Client: The target is a TonB C-terminal domain-containing protein from Flavobacterium: MKKIILLFITFLCIQNSFSQISIPENDIQKRTYNNEEVQVKAEFPNGERKFNEFVLENFKNKFHKDFPNAVLVGFIVDIDGSVNDIEIISGASNATAKKIKKIIKTSPKWLPGEHEGYRVKTKVITTLKLHL

The starting nanobody, numbered sequentially along its chain, is: QVQLVESGGRLVQTGGSLRLSCAASGDISSIDLMGWFRQAPGKEREFVAAIMSKGGSTYYADSVAGRFTISRDNAKNTVALQMNSLKPEDTAIYYCAALEFEEGSPFQFYWGQGTQVTVSS

Backbone model:
């Protein structure tokens, strides 16, 4: 009887200690991290060059004359790889920026960021290099 | 609350060099990007250069790439813009900017008061 009670008390202490070391999955996944600070970066399938090509290939007018060379963009990559909260920070006229934003909305799913063993939302700020 | 104070703007000759500085104070731990914008008379404010608060990645407008260098001193929370090979087209008020990006809101900008750069022919 006393030995069983002692084992039960010891088991409860181990469970409480184990529970303290765990971070709730929803708390980690509710935070948005900078892509530069996560352990596994969010990235476009097959990398940044393919992202630039995706954006460039989706322009109807591919002439160089009024085409931006470099555009600073920011967006959120969600845990499912979807791209949200797209903003054109600089480098494009208002009309071109609206077009780029619409194109990025059609992005295939990104590989999501990973931090502390979880997929996390990440802020991506990057330069689109759109020169031919 | 973030406060930005620019310094270093002055008159220089074409081909000259100039260094701008920006000191950041307040709650700066949430700042994702610091950098410089400029506004010439009669024109809209345009991007010049930026540096990430973490990782140190840098970004430049095409018009200044190769001539300007942005850098950051983490210990002093300052960002500097080294401007070389200056042209009359670089004449503008230069504004330090800090950018905070939170989910559900696009970007929150904080602005300095600006420092005048004049490049004479």
């Amino acid at each position: 009887m006393k030995k069983i009670i002692l084992l039960f008390i010891t088991f409860l202490c181990i469970q409480n200690s184990f529970s303290q070391i765990s971070i709730p999955e929803n708390d980690i996944q509710k935070r948005t991290y900078n892509n530069e600070e996560v352990q596994v970066k969010a990235e476009f399938p097959n990398g940044e060059r393919k992202f630039n090509e995706f954006v460039l290939e989706n322009f109807k007018n591919k002439f160089h004359k009024d085409f931006p060379n470099a555009v600073l963009v920011g967006f959120i990559v969600d845990i499912d790889g979807s791209v949200n909260d797209i903003e054109i920070i600089s480098g494009a006229s208002n009309a071109t920026a609206k077009k780029i934003k619409k194109i990025i909305k059609t992005s295939p799913k990104w590989l999501p960021g990973e931090h502390e063993g979880y997929r996390v939302k990440t802020k991506v700020i990057t330069t689109l290099k759109l020169h031919l | 609350q973030v406060q930005l104070v620019e310094s270093g703007g002055r008159l220089v000759q074409t081909g000259g060099s100039l260094r701008l500085s920006c000191a950041a104070s307040g709650d700066i731990s949430s700042i994702d990007l610091m950098g410089w914008f400029r506004q010439a008379p009669g024109k809209e404010r345009e991007f010049v250069a930026a540096i990430m608060s973490k990782g140190g990645s840098t970004y430049y407008a095409d018009s200044v790439a190769g001539r300007f260098t942005i850098s950051r001193d983490n210990a002093k929370n300052t960002v500097a813009l080294q401007m070389n090979s200056l042209k009359p087209e670089d004449t503008a008020i230069y504004y330090c900017a800090a950018l905070e990006f939170e989910e559900g809101s696009p970007f929150q900008f904080y602005w300095g008061q600006g420092t005048q750069v004049t490049v004479s022919s």

Consultant: Every structure here is predicted, and each verdict on binding comes from scoring those models rather than from measurement.

Client: The first step changes the binder's Y to Q at position 59, in CDR2, and F to D at position 101, in CDR3. What happens?

Consultant: It is a large predicted loss. Y59 lies against target L72 and hydrogen-bonds to the I125 backbone, while F101 contacts target I76 and K123. With both rings replaced by polar groups, no reliable pose emerges, so the starting design remains the parent sequence.

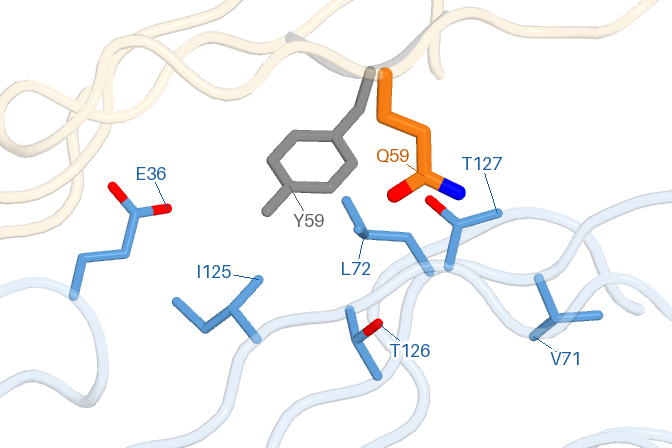
Y to Q at position 59, overlaid on the earlier pose near L72 and I125, with the old side chain gray, the new one orange and target residues blue. Each close-up shows one of several predicted models, with close polar atoms joined by dashes; some don't hold up in repeat predictions, and the text doesn't count them.

Client: What about F to Y at position 101 alone?

Consultant: That is inferior by the score and is dropped. Only a hydroxyl is added, yet the fit against target I76 and K123 gives way to an uncertain pose, leaving no dependable contacts to explain why.

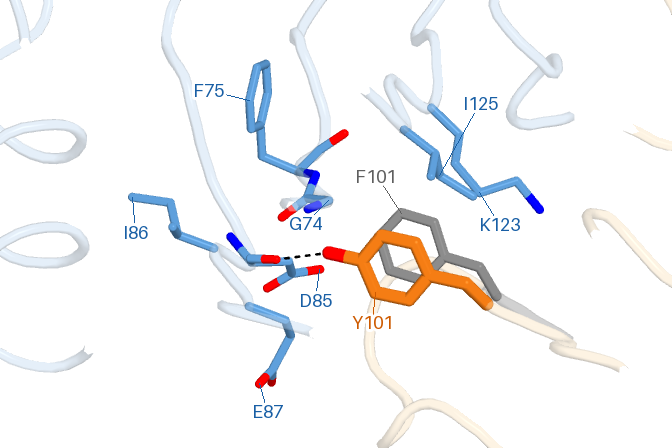
F to Y at position 101, near target G74, F75 and K123.

Client: And K to I at position 54, in CDR2?

Consultant: A predicted gain, and this becomes the parent sequence. Lysine forms a salt bridge with target E37, whereas isoleucine rests against the helical E36 and E37, although binder M52 loses touch with E36. Nonpolar packing may be worth more here than a charge pair competing with water.

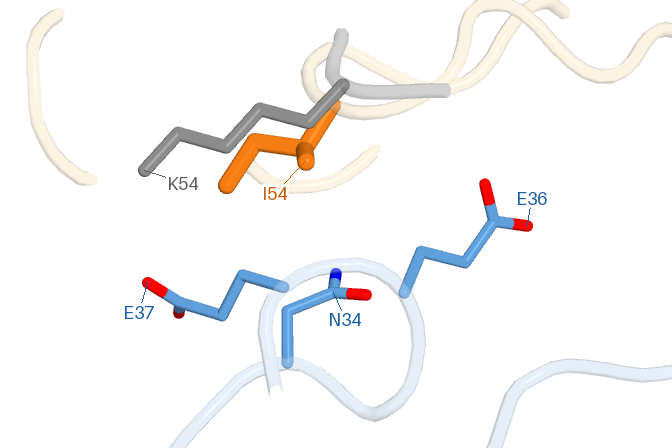
K to I at position 54, beside target N34, E36 and E37.

Client: How does Y to F at position 59 fare?

Consultant: It is superior by the score and carries forward. In the current parent sequence, tyrosine contacts only target L72; phenylalanine also reaches I125 and T126. Shedding the hydroxyl probably lets the ring settle onto this largely hydrophobic strand surface.

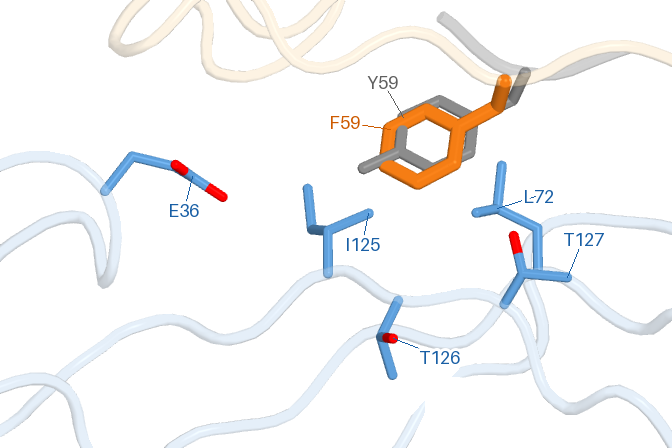
Y to F at position 59, with target L72, I125 and T126.

Client: Suppose CDR3 takes F to T at position 101 and E to D at position 103.

Consultant: The predicted loss is large, and both are discarded. F101 now covers target F75, I76, K123 and I125, while E103 hydrogen-bonds to target T32 and forms a salt bridge with K121. The shorter replacements may not reach those partners, and the pose becomes unreliable.

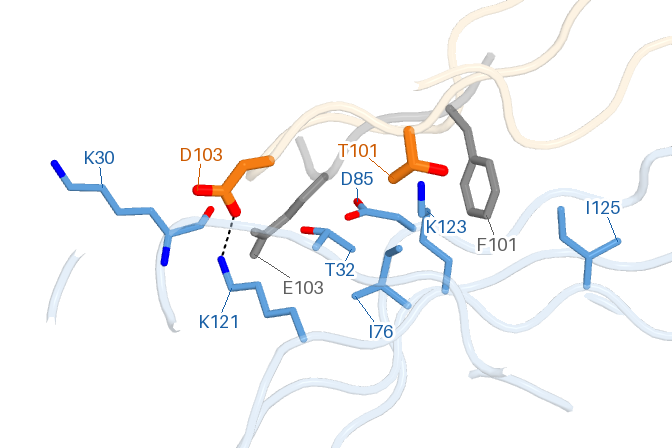
F to T at position 101 and E to D at position 103, near target I76, K121 and K123.

Client: What of G to Y at position 55, in CDR2, with F to D at position 109, in CDR3?

Consultant: Far inferior by the score, so neither stays. Glycine only grazes target E36; tyrosine lies across N34, E36 and E37, but binder I54 loses its hold on N34 and E37, suggesting displacement. D109 also gives up phenylalanine's faint contact with target I89, so either mutation could be responsible.

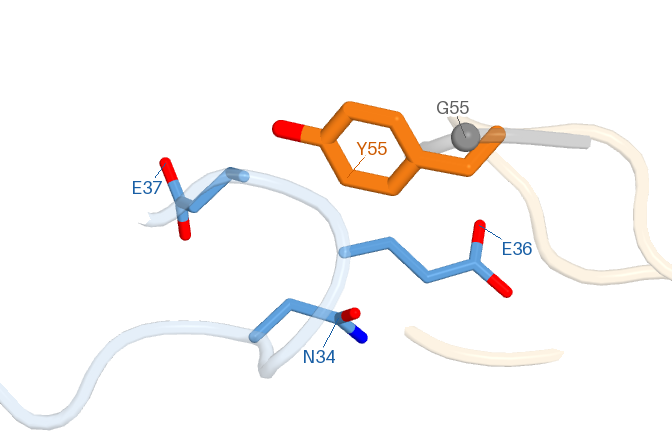
G to Y at position 55, beside target N34, E36 and E37.

Client: And G to D at position 55 by itself?

Consultant: This brings a large predicted loss and is rejected. Aspartate puts negative charge near target E36, and the binder loses its S57 hydrogen bond to E36, along with F47's contact with L72 and F59's with I125. Repulsion is plausible, and this position may also need glycine's small size or flexibility.

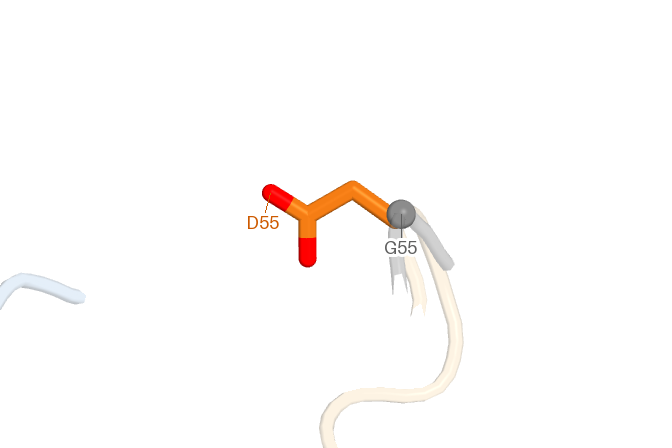
G to D at position 55, with the old binder overlaid on the new pose and no target residue near enough to draw.

Client: What does F to Y at position 101 do in the present parent sequence?

Consultant: It is about level by the score, so phenylalanine stays. Tyrosine adds hydrogen bonds to the backbone of target G74, F75 and D85 but leaves I76. Elsewhere contacts come and go, with binder F47 slipping off target L72. Since this mutation was a loss earlier, its effect apparently depends on the surrounding sequence.

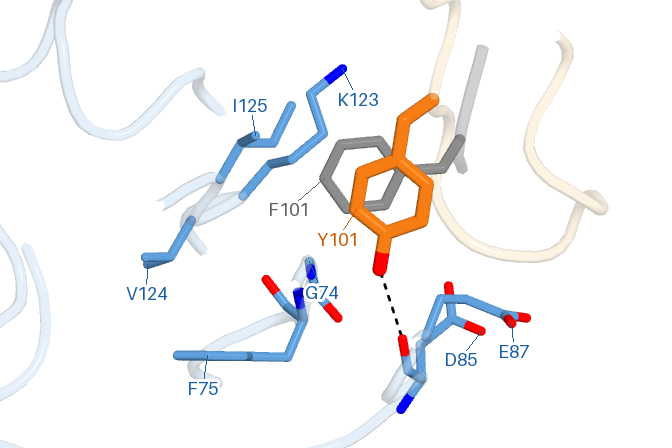
F to Y at position 101, among target G74, F75, D85 and K123.

Client: How about L to D at position 33, in CDR1, and F to A at position 107, in CDR3?

Consultant: The pair is far inferior by the score and is abandoned. L33 brushes target L72, and F107 sits against target G74 and E87; afterwards, no trustworthy pose remains. Charge near a hydrophobic patch could be costly, as could removing the ring.

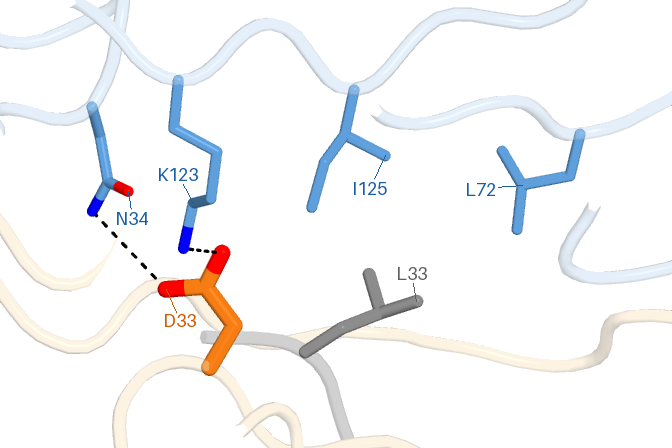
L to D at position 33, near target L72, K123 and I125.

Client: And F to Q at position 101 with F to Y at position 107?

Consultant: A large predicted loss, leaving the parent sequence unchanged. The phenylalanines cover the target strands around G74, I76 and E87, and their more polar replacements yield no dependable pose. Glutamine probably suits that surface poorly, though this step cannot separate the mutations.

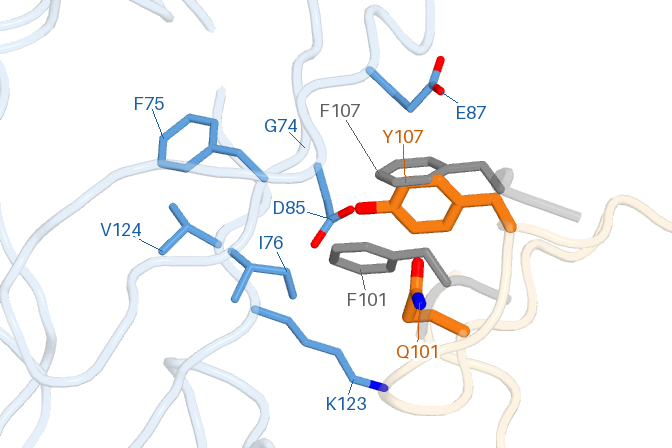
F to Q at position 101 and F to Y at position 107, overlaid on the earlier pose near target G74, I76 and E87.

Client: What follows from S to N at position 57, in CDR2?

Consultant: The score is essentially unchanged, and serine is retained. Both side chains hydrogen-bond to target E36, so either small polar donor seems adequate.

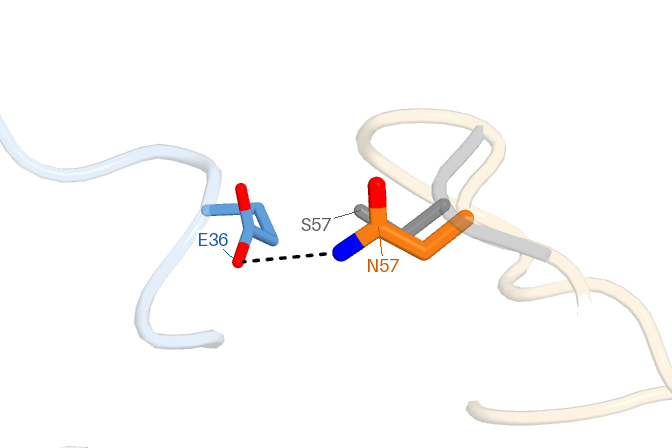
S to N at position 57, beside target E36.

Client: Take E to R at position 102, in CDR3, with F to L at position 107.

Consultant: Together they give a predicted gain and enter the parent sequence. E102's salt bridge to target K123 disappears, and arginine finds no lasting partner. Leucine keeps phenylalanine's contact with target E87 and trades G74 for I89. Leucine may fit better, or arginine may complement the acidic surroundings from a distance; neither is isolated.

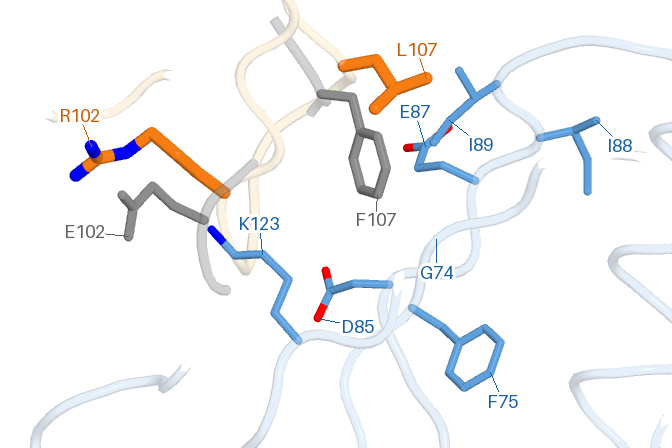
E to R at position 102 and F to L at position 107, near target E87, I89 and K123.

Client: What about I to P at position 54 and F to W at position 59?

Consultant: They are far inferior by the score and are set aside. Proline keeps isoleucine's contact with target N34 but loses E37. Tryptophan retains target L72 and I125 and swaps T126 for T127, to which it hydrogen-bonds. A stiffened loop or an oversized ring might outweigh that bond.

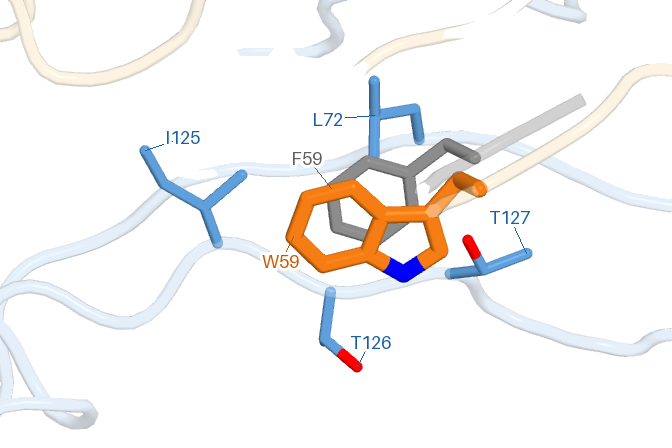
F to W at position 59, with target L72, I125, T126 and T127.

Client: And M to Y at position 52, in CDR2?

Consultant: The predicted loss is large, so methionine stays. Tyrosine touches target E36 and I125 just as methionine does, and even adds a hydrogen bond to the I125 backbone. These contacts do not explain the result.

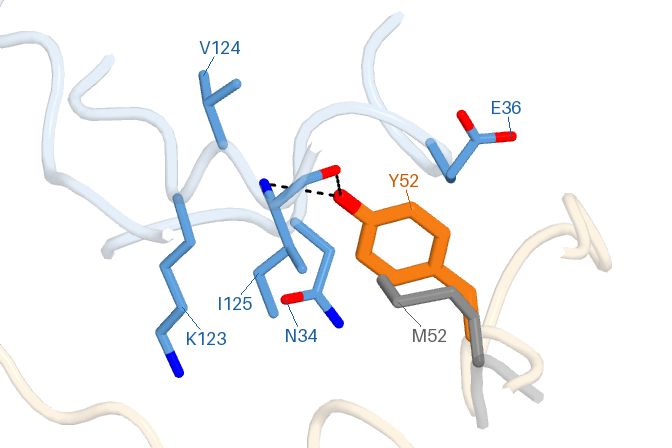
M to Y at position 52, near target E36 and I125.

Client: Suppose F to W at position 59 comes with E to L at position 103.

Consultant: That is a large predicted loss, and neither is kept. Tryptophan again exchanges target T126 for a hydrogen bond to T127. Leucine keeps target I76 but forfeits glutamate's T32 hydrogen bond and K121 salt bridge, while binder F101 leaves target I125. Losing those polar links may matter, although tryptophan is also suspect.

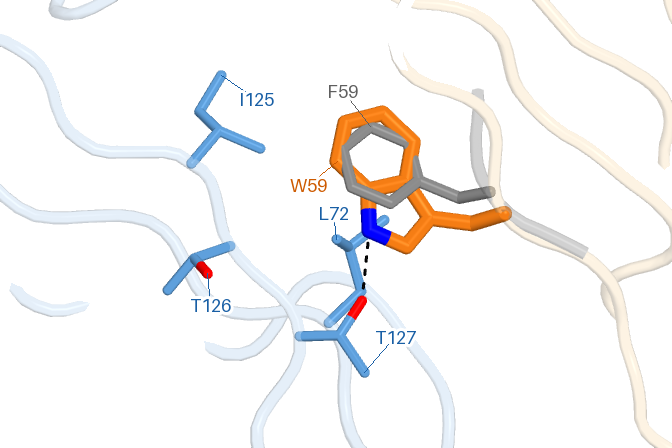
F to W at position 59, beside target L72, I125 and T127.

Client: How does M to F at position 52 compare?

Consultant: It is far inferior by the score and is not adopted. Contacts with target E36 and I125 persist, but binder F47, I54 and F101 lose target S90, N34 and E87, respectively. Taken with the tyrosine result, this suggests a rigid ring fits poorly where flexible methionine can adapt.

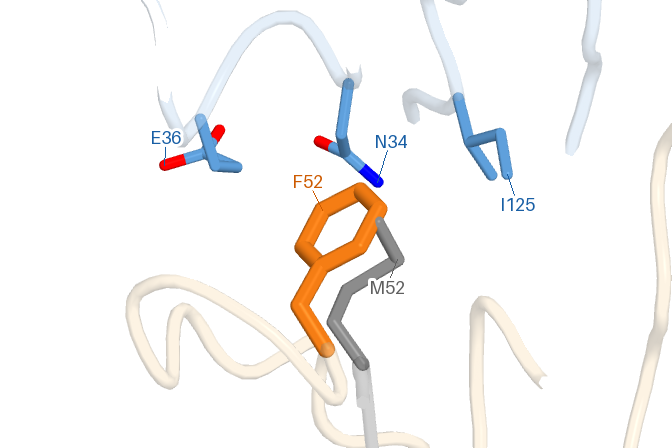
M to F at position 52, among target N34, E36 and I125.

Client: What about L to R at position 99, in CDR3, and E to F at position 103?

Consultant: A large predicted loss rules the pair out. L99 rests on target I89, and E103 pairs with target K121; the variant has no convincing pose. The mutations put charge at a hydrophobic contact and remove it from a salt bridge, either of which could hurt.

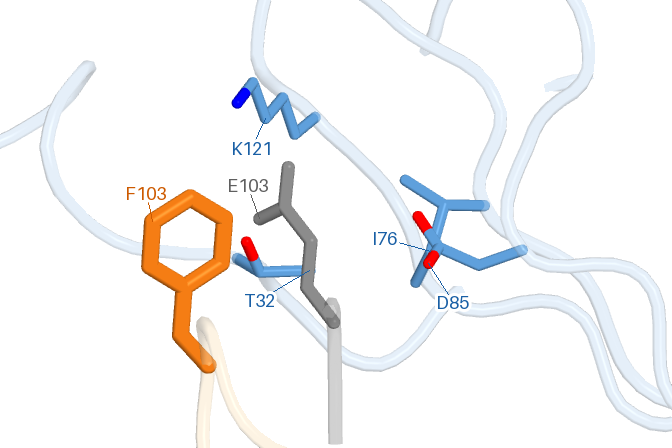
E to F at position 103, overlaid on the earlier pose near target T32, I76 and K121.

Client: And F to L at position 101 with F to Q at position 109?

Consultant: This pair is superior by the score and becomes the parent sequence. Leucine loses target I125 but preserves contacts with G74, F75, I76, E87 and K123, including the backbone hydrogen bond to K123. Glutamine gives up a marginal touch on target I89. Binder L99 and L107 also leave I89, while L107 gains a backbone hydrogen bond to target E87. CDR3 may sit more comfortably, but neither mutation can be credited alone.

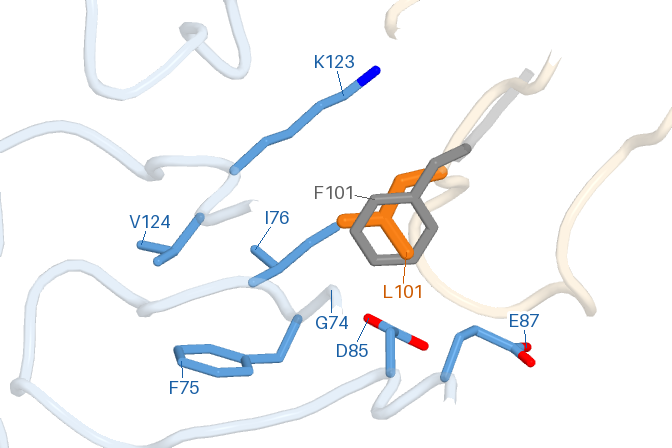
F to L at position 101, among target G74, F75, I76, E87 and K123.

Client: Which design comes out best overall?

Consultant: That one, which is far superior to the start by the score and has a confidently predicted interface: QVQLVESGGRLVQTGGSLRLSCAASGDISSIDLMGWFRQAPGKEREFVAAIMSIGGSTFYADSVAGRFTISRDNAKNTVALQMNSLKPEDTAIYYCAALELREGSPLQQYWGQGTQVTVSS

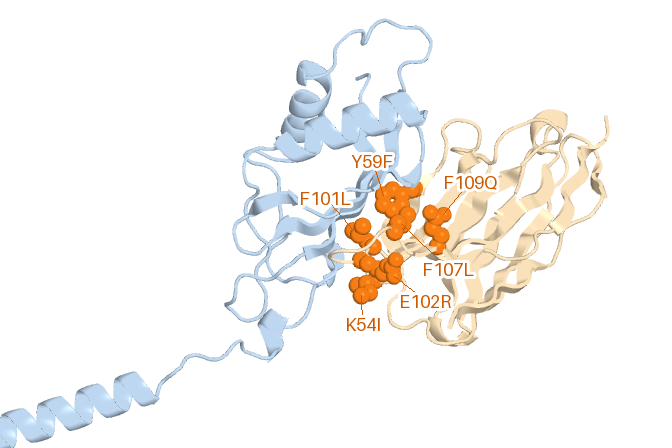
The final complex, with the target pale blue, the binder pale orange and side chains that differ from the start as orange spheres.

Client: So what does this target want from a binder?

Consultant: The predictions favor hydrophobic cover for its strands. Binder F59, framework F47 and flexible M52 cover the patch around target L72 and I125. L101 lies over target G74 to I76 and L107 against E87, with CDR3 backbone hydrogen bonds to target D85, E87 and K123.

Around that core, they favor binder D32 and E103 paired with target K123 and K121, isoleucine at 54 against target N34 and E37, serine or asparagine at 57 for target E36, and glycine at 55.

They disfavor aromatic rings at binder position 52 and aspartate at 55. Small or polar replacements for the hydrophobic residue at 101, tryptophan at 59 and replacing E103 also look risky, though that evidence comes only from paired mutations. An extra hydrogen bond alone is no assurance of better predicted binding.